# Editing a minibinder against chloramphenicol acetyltransferase 3

A glutamate sits in a loop of the target, bacterial chloramphenicol acetyltransferase 3, placing a negative charge just past a hydrophobic strand. The starting design, a 92-residue minibinder, met that glutamate with an arginine and paired its own first strand with the target's. All structures and outcomes here were computed rather than measured, with each change in binding reflecting how a structure prediction model rated the mutant's interface.

Target sequence: MPAYHVIDREIWHRREHFEFYRTFANPSFNLCVPLEAQRLYECAKDRQASFFQLALYALLRAANAVPELKQRMLGDEIIEYDEIAVMTPVMTAREGFRQVWCDNAGDFAAFSRAATPNIEAAKTTDPAPLIVNGEHFFCASCLPWLHFSAITHAEYYVGAAVPALTWGKLKNGVIPVAGKFNHAFVDGLHASRFFAAIEAGFADPDALWRPLP

Starting binder: GKIKTEEEAIEAIKEILKEALKENKDGNPILLMIVNKKMLGVDPDSGIEFDEEFAEALKEFLEEALSDEVESVQVELINGGLVIRLVLRRKK

Here is the predicted structure of the unmutated complex.
């Protein structure tokens, strides 16, 4: 069972921001940031690692470094998960998609070892409903055919706190990375910290193979 | 596929959720189900549509059928499917 704690709204510094954005019909916003990824691509090639999985893990590591991306509604309460996973669609043989759950891990080798069997199984398993116990995840998708300049994301439900991310085609050393965030939980500062963490991972990909300090 | 009516589809979704609730013993207070017509075994010739009317009917049915275990139900449409979000009643 994923660990979480309840945020005490009486002492929470974002209480007024949260209450304000909860008055919006849909408090979600989208950002798209071009990030240098040439070193990440070269690292994947040099280590014979999946570029897709390496990018995915960099996003996962960054998301776990930002508390606001791990905050969710539970009825009238606000919780923060200690750790979140990533859910990613994998294309099947008939142009369908399967959602694959990839747990967080201490380094990329551990992440890839756990994720690879699940990704491969998704390509060949019969379709079945996906059951998830909790909202301790974010969604991340790759559009490898398109170097987009902007994208908006579908949500599981209007005002979902679960972030949604997409990254695009590498062109001239750059990939676009876009995210949808719920402004009740995430301000521009928090989103900026998140993209900076992604950028740091992309710029020093060898660090993804080492446990976090 | 075996499922030919909206009532059969709704009942199948309920049964899957009831089974998942049994497995959520001391579990997370949120349960998500992501499903499309193919995953559920809907007959492609049935004419069943996962549209806004279906989603509302499903929501109302699940709120009643699972009321002992579930505090709230949300049903959202996604590309070719549904996301069902349950907030579970918490034990003391």
């Amino acid at each position: 069972m994923p660990a979480y704690h309840v945020i005490d709204r009486e002492i929470w510094h974002r209480r007024e921001h949260f209450e304000f954005y909860r008055t919006f019909a849909n408090p979600s916003f989208n950002l798209c940031v071009p990030l240098e990824a040439q070193r990440l691509y070269e690292c994947a090639k040099d280590r014979q690692a999946s570029f897709f999985q390496l990018a995915l893990y960099a996003l996962l590591r960054a998301a776990n470094a930002v508390p606001e991306l791990k905050q969710r509604m539970l009825g009238d309460e606000i919780i923060e998960y200690d750790e979140i996973a990533v859910m990613t669609p994998v294309m099947t043989a008939r142009e369908g998609f399967r959602q694959v759950w990839c747990d967080n891990a201490g380094d990329f080798a551990a992440f890839s070892r756990a994720a690879t069997p699940n990704i491969e199984a998704a390509k060949t398993t019969d379709p079945a409903p996906l059951i998830v116990n909790g909202e301790h995840f974010f969604c991340a998708s790759c559009l490898p055919w398109l170097h987009f300049s902007a994208i908006t994301h579908a949500e599981y439900y209007v005002g979902a706190a679960v972030p949604a991310l997409t990254w695009g085609k590498l062109k001239n050393g750059v990939i676009p990375v876009a995210g949808k965030f719920n402004h009740a939980f995430v301000d521009g500062l928090h989103a900026s910290r998140f993209f900076a963490a992604i950028e740091a991972g992309f710029a020093d990909p060898d660090a993804l193979w080492r446990p976090l300090p | 596929g075996k499922i030919k009516t909206e009532e059969e589809a709704i009942e199948a979704i309920k049964e899957i959720l009831k089974e998942a609730l049994k497995e959520n013993k001391d579990g997370n207070p949120i349960l998500l189900m992501i499903v499309n017509k193919k995953m559920l075994g809907v007959d492609p010739d049935s004419g069943i549509e996962f549209d806004e009317e279906f989603a509302e009917a499903l929501k109302e049915f699940l709120e009643e059928a699972l009321s002992d275990e579930v505090e709230s139900v949300q049903v959202e449409l996604i590309n070719g499917g549904l996301v069902i979000r349950l907030v579970l009643r918490r034990k003391k």

## 1. M39E

With M39E in place, the binder was predicted to outperform the starting design. This loop position lay against target P127, A128 and P129 as either methionine or glutamate, so its contacts did not explain the gain. A negative charge may have suited the nearby target R98, although no salt bridge appeared. This mutant became the current lead.

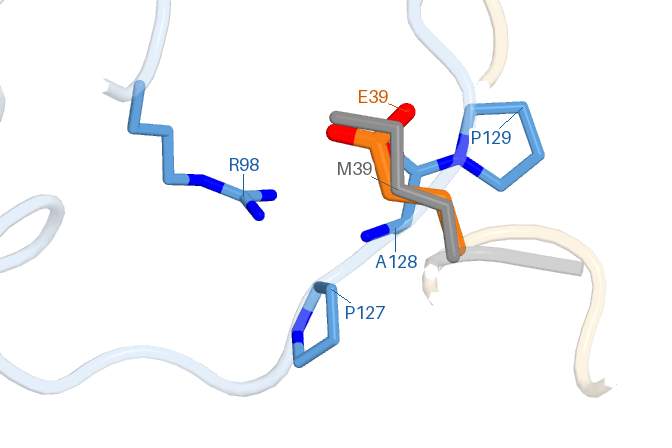
M39E beside target R98, P127, A128 and P129, with the old side chain gray, the new one orange and target residues blue. These views use one predicted model apiece and draw its polar contacts as dashes; the text goes by what most predictions agree on, which may be fewer bonds.

## 2. P29V

P29V, when placed in the current lead, left predicted binding about where it was. The proline, in the binder's first strand, had touched target Y4 and L74, while valine kept only L74. Neither the ring nor its contact with Y4 seemed essential. The edit was not kept.

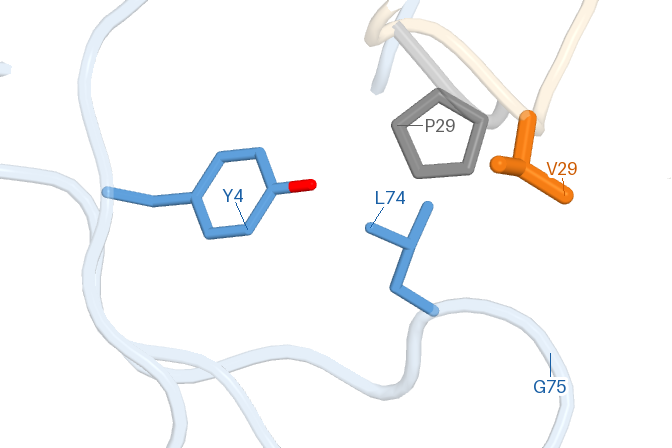
P29V near target Y4, L74 and G75.

## 3. P29M/Q74I

Given P29M/Q74I, the model expected greatly diminished binding. Methionine gave up the proline's hold on target Y4 and L74 and only grazed E135 and Y157. In the binder's second strand, isoleucine lost the glutamine's contact with target Y157. The whole binder shifted, and neither edit could be blamed alone. Both were dropped.

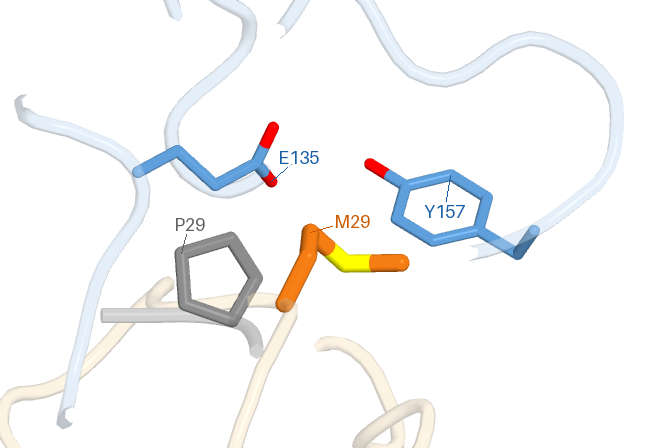
P29M near target E135 and Y157, with the old binder laid onto the new pose.

## 4. G27D/V35N

With G27D/V35N in place, the binder roughly matched the current lead in predicted binding. Both edits fell in loops. Position 27 traded a faint contact with target Y4 for one with L74, while position 35 left target P129 and brushed F97. Gains and losses around binder residues 28 to 30 may have cancelled out. The current lead stayed.

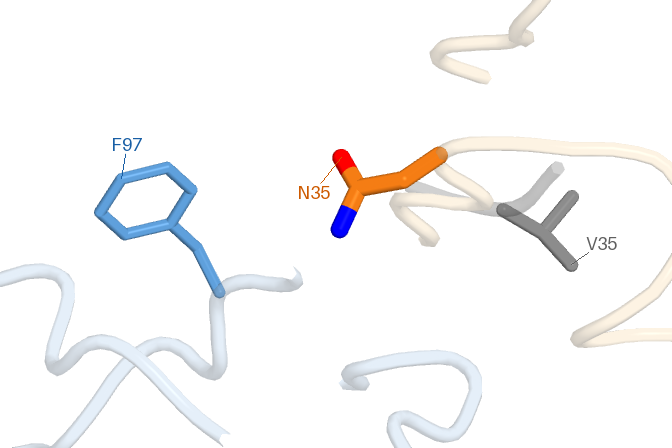
V35N near target F97, with the old binder superimposed on the new pose.

## 5. N28I/M33Y

N28I/M33Y, when placed in the current lead, shifted predicted binding unfavorably. Isoleucine in the loop still touched target N133 but could not reproduce the asparagine's hydrogen bond to its backbone. Tyrosine in the first strand kept the methionine's contacts with target P129 and I131. However, binder V35 lost target P129, and binder K38 and E39 lost target P127, perhaps because the bulky ring displaced their loop. Neither edit was kept.

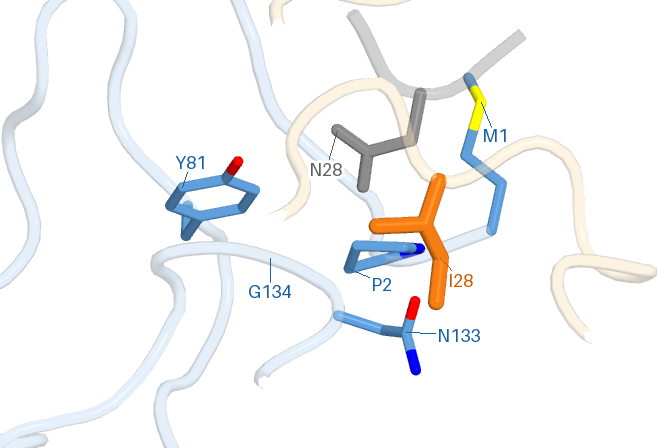
N28I among target M1, P2, Y81, N133 and G134.

## 6. N28S/E39Y

Given N28S/E39Y, the model expected diminished binding. Serine lost the hydrogen bond to target N133 and made only glancing contacts. Tyrosine kept target P127 and A128 but lost P129. The pose moved, and binder P29 and L31 formed backbone hydrogen bonds with target G134 and V132, apparently without offsetting the losses. The current lead was unchanged.

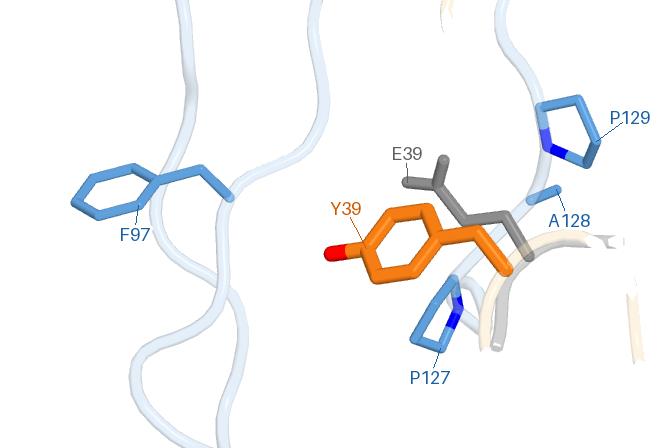
E39Y near target F97, P127, A128 and P129, with the old binder laid onto the new pose.

## 7. I30K/R85W

With I30K/R85W in place, the binder was predicted to underperform the current lead. From the binder's third strand, R85 had formed a salt bridge with target E135 and hydrogen bonds with Y157 and the M73 backbone. Tryptophan merely rested against E135 and Y157. Lysine in the first strand kept the isoleucine's contact with target L74 and took over the E135 and M73 bonds, but relocating the charge seemed an incomplete substitute. The pair was discarded.

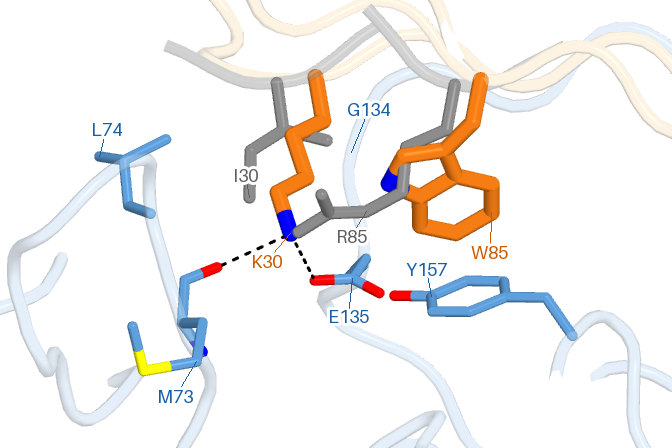
I30K/R85W with target M73, L74, G134, E135 and Y157.

## 8. N28L/P29V/M33V

N28L/P29V/M33V, when placed in the current lead, shifted predicted binding favorably. Position 28 left target N133, and its leucine settled among target Y4, L74 and Y81, a patch suited to a nonpolar side chain.

The binder's first strand also slid by one residue. Its V29, L31 and V33 now made the backbone hydrogen bonds to target G134, V132 and L130, previously the job of binder positions 30, 32 and 34. Position 29 thus moved from target Y4 and L74 to G134 and E135, and position 33 from target P129 and I131 to L130 and Y156. P29V alone had been neutral, so the gain probably needed one or both of the other edits. All three were carried forward.

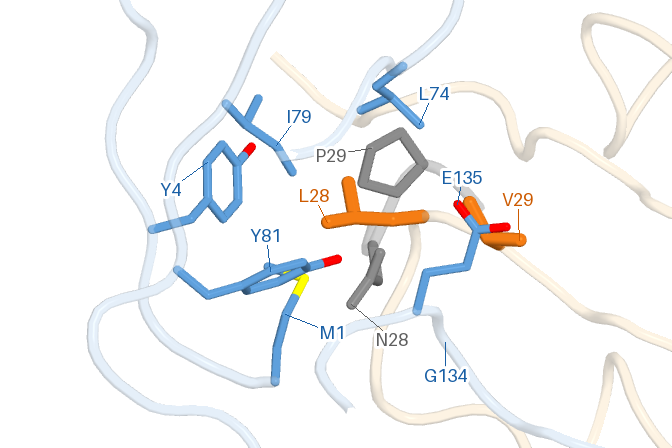
N28L and P29V with target M1, Y4, L74, I79, Y81, G134 and E135.

## 9. A20M/E71H

Given A20M/E71H, the model expected sharply diminished binding. Position 20, in the binder's first helix, touched target I131 before and after, and position 71, in the second strand, still only skimmed target G75. These contacts did not explain so large a drop, although methionine may have crowded a space that fitted alanine. Both edits were dropped.

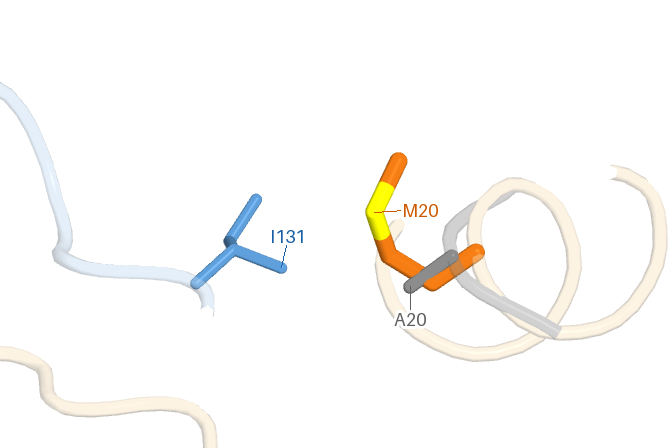
A20M next to target I131.

## 10. V35N/N36S

With V35N/N36S in place, the binder was predicted to outperform the current lead. Neither loop position had a lasting contact with the target before or after, though binder N24 gained one with target N133. The benefit was presumably indirect, perhaps through loop shape, and could not be assigned to either edit. This mutant became the current lead.

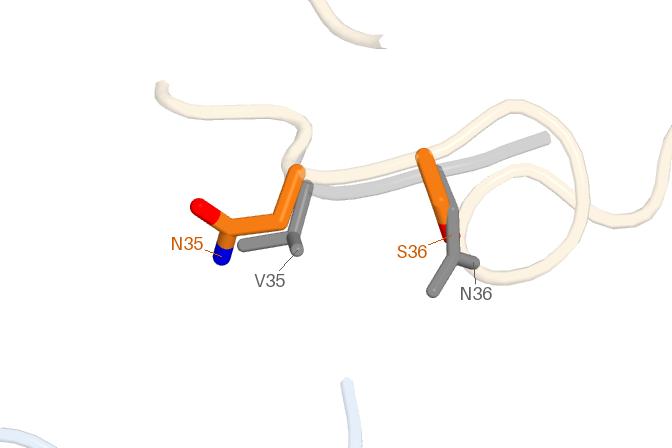
V35N/N36S, with no target residue close enough to draw.

## 11. N24Q/R85A

N24Q/R85A, when placed in the current lead, shifted predicted binding very unfavorably. Glutamine loosened the loop's contact with target N133. Alanine still touched target Y157 but lost the arginine's salt bridge to E135 and hydrogen bonds to M73 and Y157. The binder moved, and its L28 left target Y4 and Y81. Losing the arginine seemed the likelier cause, though it was not tested alone. The current lead stayed.

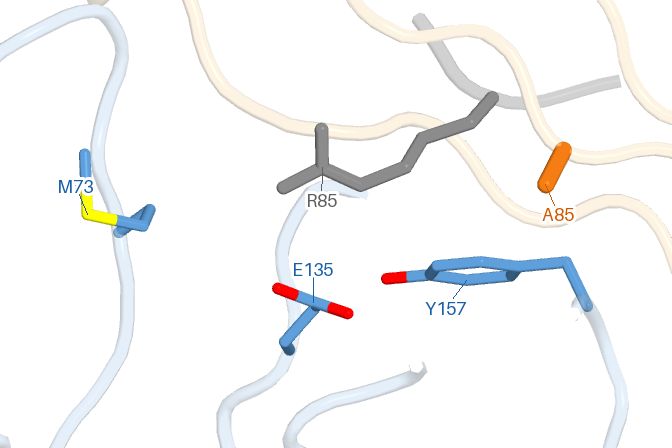
R85A facing target M73, E135 and Y157.

## 12. E39Y

Given E39Y, the model expected much weaker binding. The loop glutamate had lain against target A128 and P129, whereas tyrosine touched P127 and A128. This small rearrangement hardly explained the loss. Together with mutant 1, it suggested that a negative charge served better here than a larger nonpolar surface. Glutamate was retained.

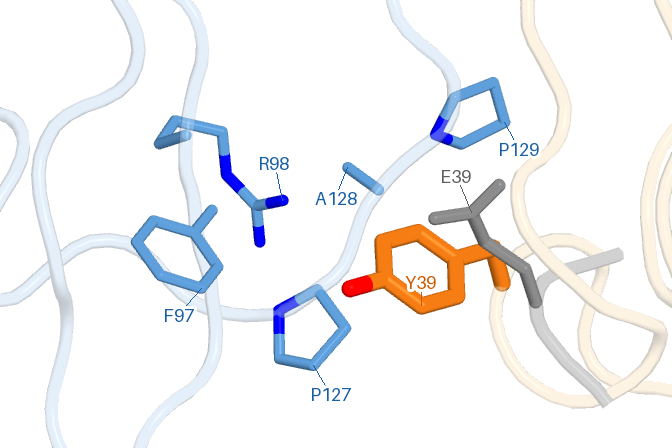
E39Y beside target F97, R98, P127, A128 and P129.

## 13. L31A/E39Q/R90E

With L31A/E39Q/R90E in place, the binder was predicted to fall far short of the current lead. The model could not place it reliably, so only the old contacts could be read. Binder L31 had covered target V132 and F137, and binder E39 had touched target A128 and P129. The binder's loop residue R90 had hydrogen-bonded to target Y4 and formed a salt bridge with E77. Lost hydrophobic bulk, a neutralized charge and repulsion from E77 could each have contributed. No edit was kept.

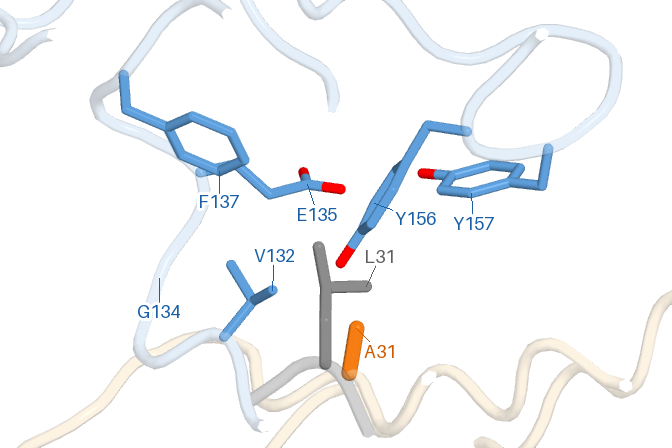
L31A with target V132, G134, E135, F137, Y156 and Y157.

## 14. V33I/E39I/V87R

V33I/E39I/V87R, when placed in the current lead, moved predicted binding steeply downward. Binder I33 preserved the valine's contacts with target L130 and Y156, and binder I39 added target P127. In the third strand, arginine kept the valine's contact with target L74 and reached G75, while neighboring binder R85 lost target Y157. Removing the glutamate or disturbing R85 may have been responsible. The edits were discarded.

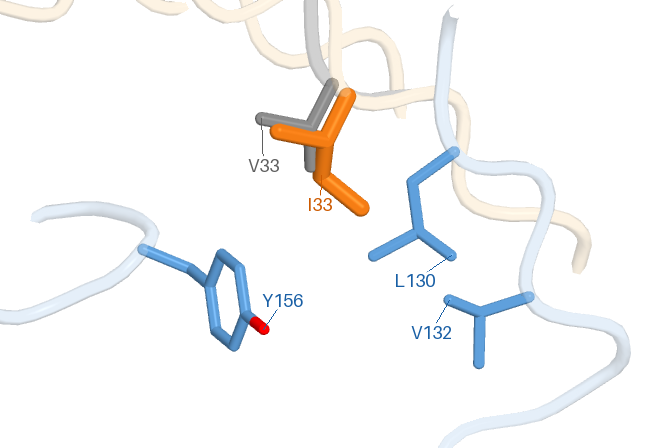
V33I against target L130, V132 and Y156.

## 15. N24H/L31M/Q74N

Given N24H/L31M/Q74N, the model expected diminished binding. Histidine added a hydrogen bond to target N133, methionine kept the leucine's contacts with target V132 and F137, and the shorter asparagine lost a marginal contact with target Y157. Binder R85 also sat less snugly against target E135. These modest changes gave no clear cause, and the current lead stood.

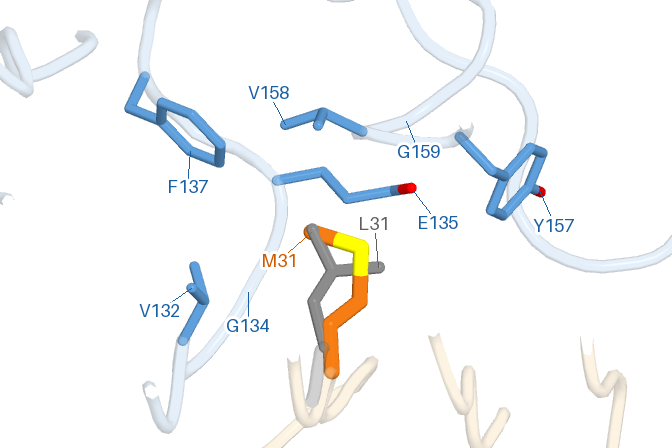
L31M near target V132, G134, E135, F137 and Y157.

## The final design

Mutant 10 was the best overall. It carried N28L/P29V/M33V/V35N/N36S/M39E and was predicted to bind far better than the start, with a confidently modelled interface.

Final binder: GKIKTEEEAIEAIKEILKEALKENKDGLVILLVINSKKELGVDPDSGIEFDEEFAEALKEFLEEALSDEVESVQVELINGGLVIRLVLRRKK

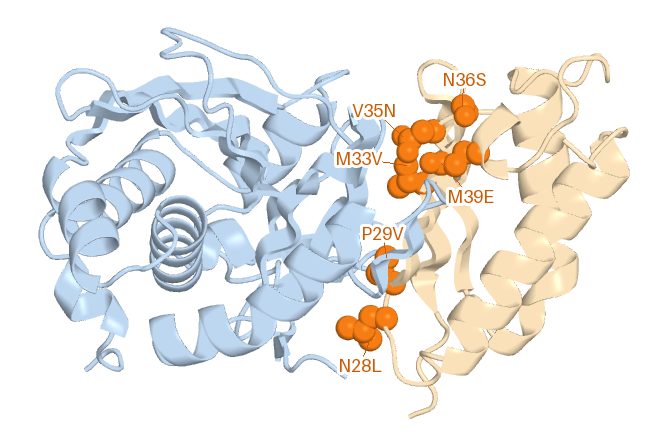
The final complex, with the target pale blue, the binder pale orange and side chains that differ from the start as orange spheres.

## What the target wants

The predictions favored a binder strand paired with target G134, V132 and L130 through positions 29, 31 and 33, carrying valine, leucine and valine. Alongside it, they favored leucine at binder position 28 for the patch formed by target Y4, L74 and Y81. The best design held arginines at 85 and 90, opposite target E135 and E77. Glutamate at binder position 39, beside target A128 and P129, was the preference best supported by single edits.

The predictions disfavored tyrosine at binder position 39. Less certainly, because the edits came in groups, they also argued against replacing either arginine, changing L31 or enlarging A20 in the binder.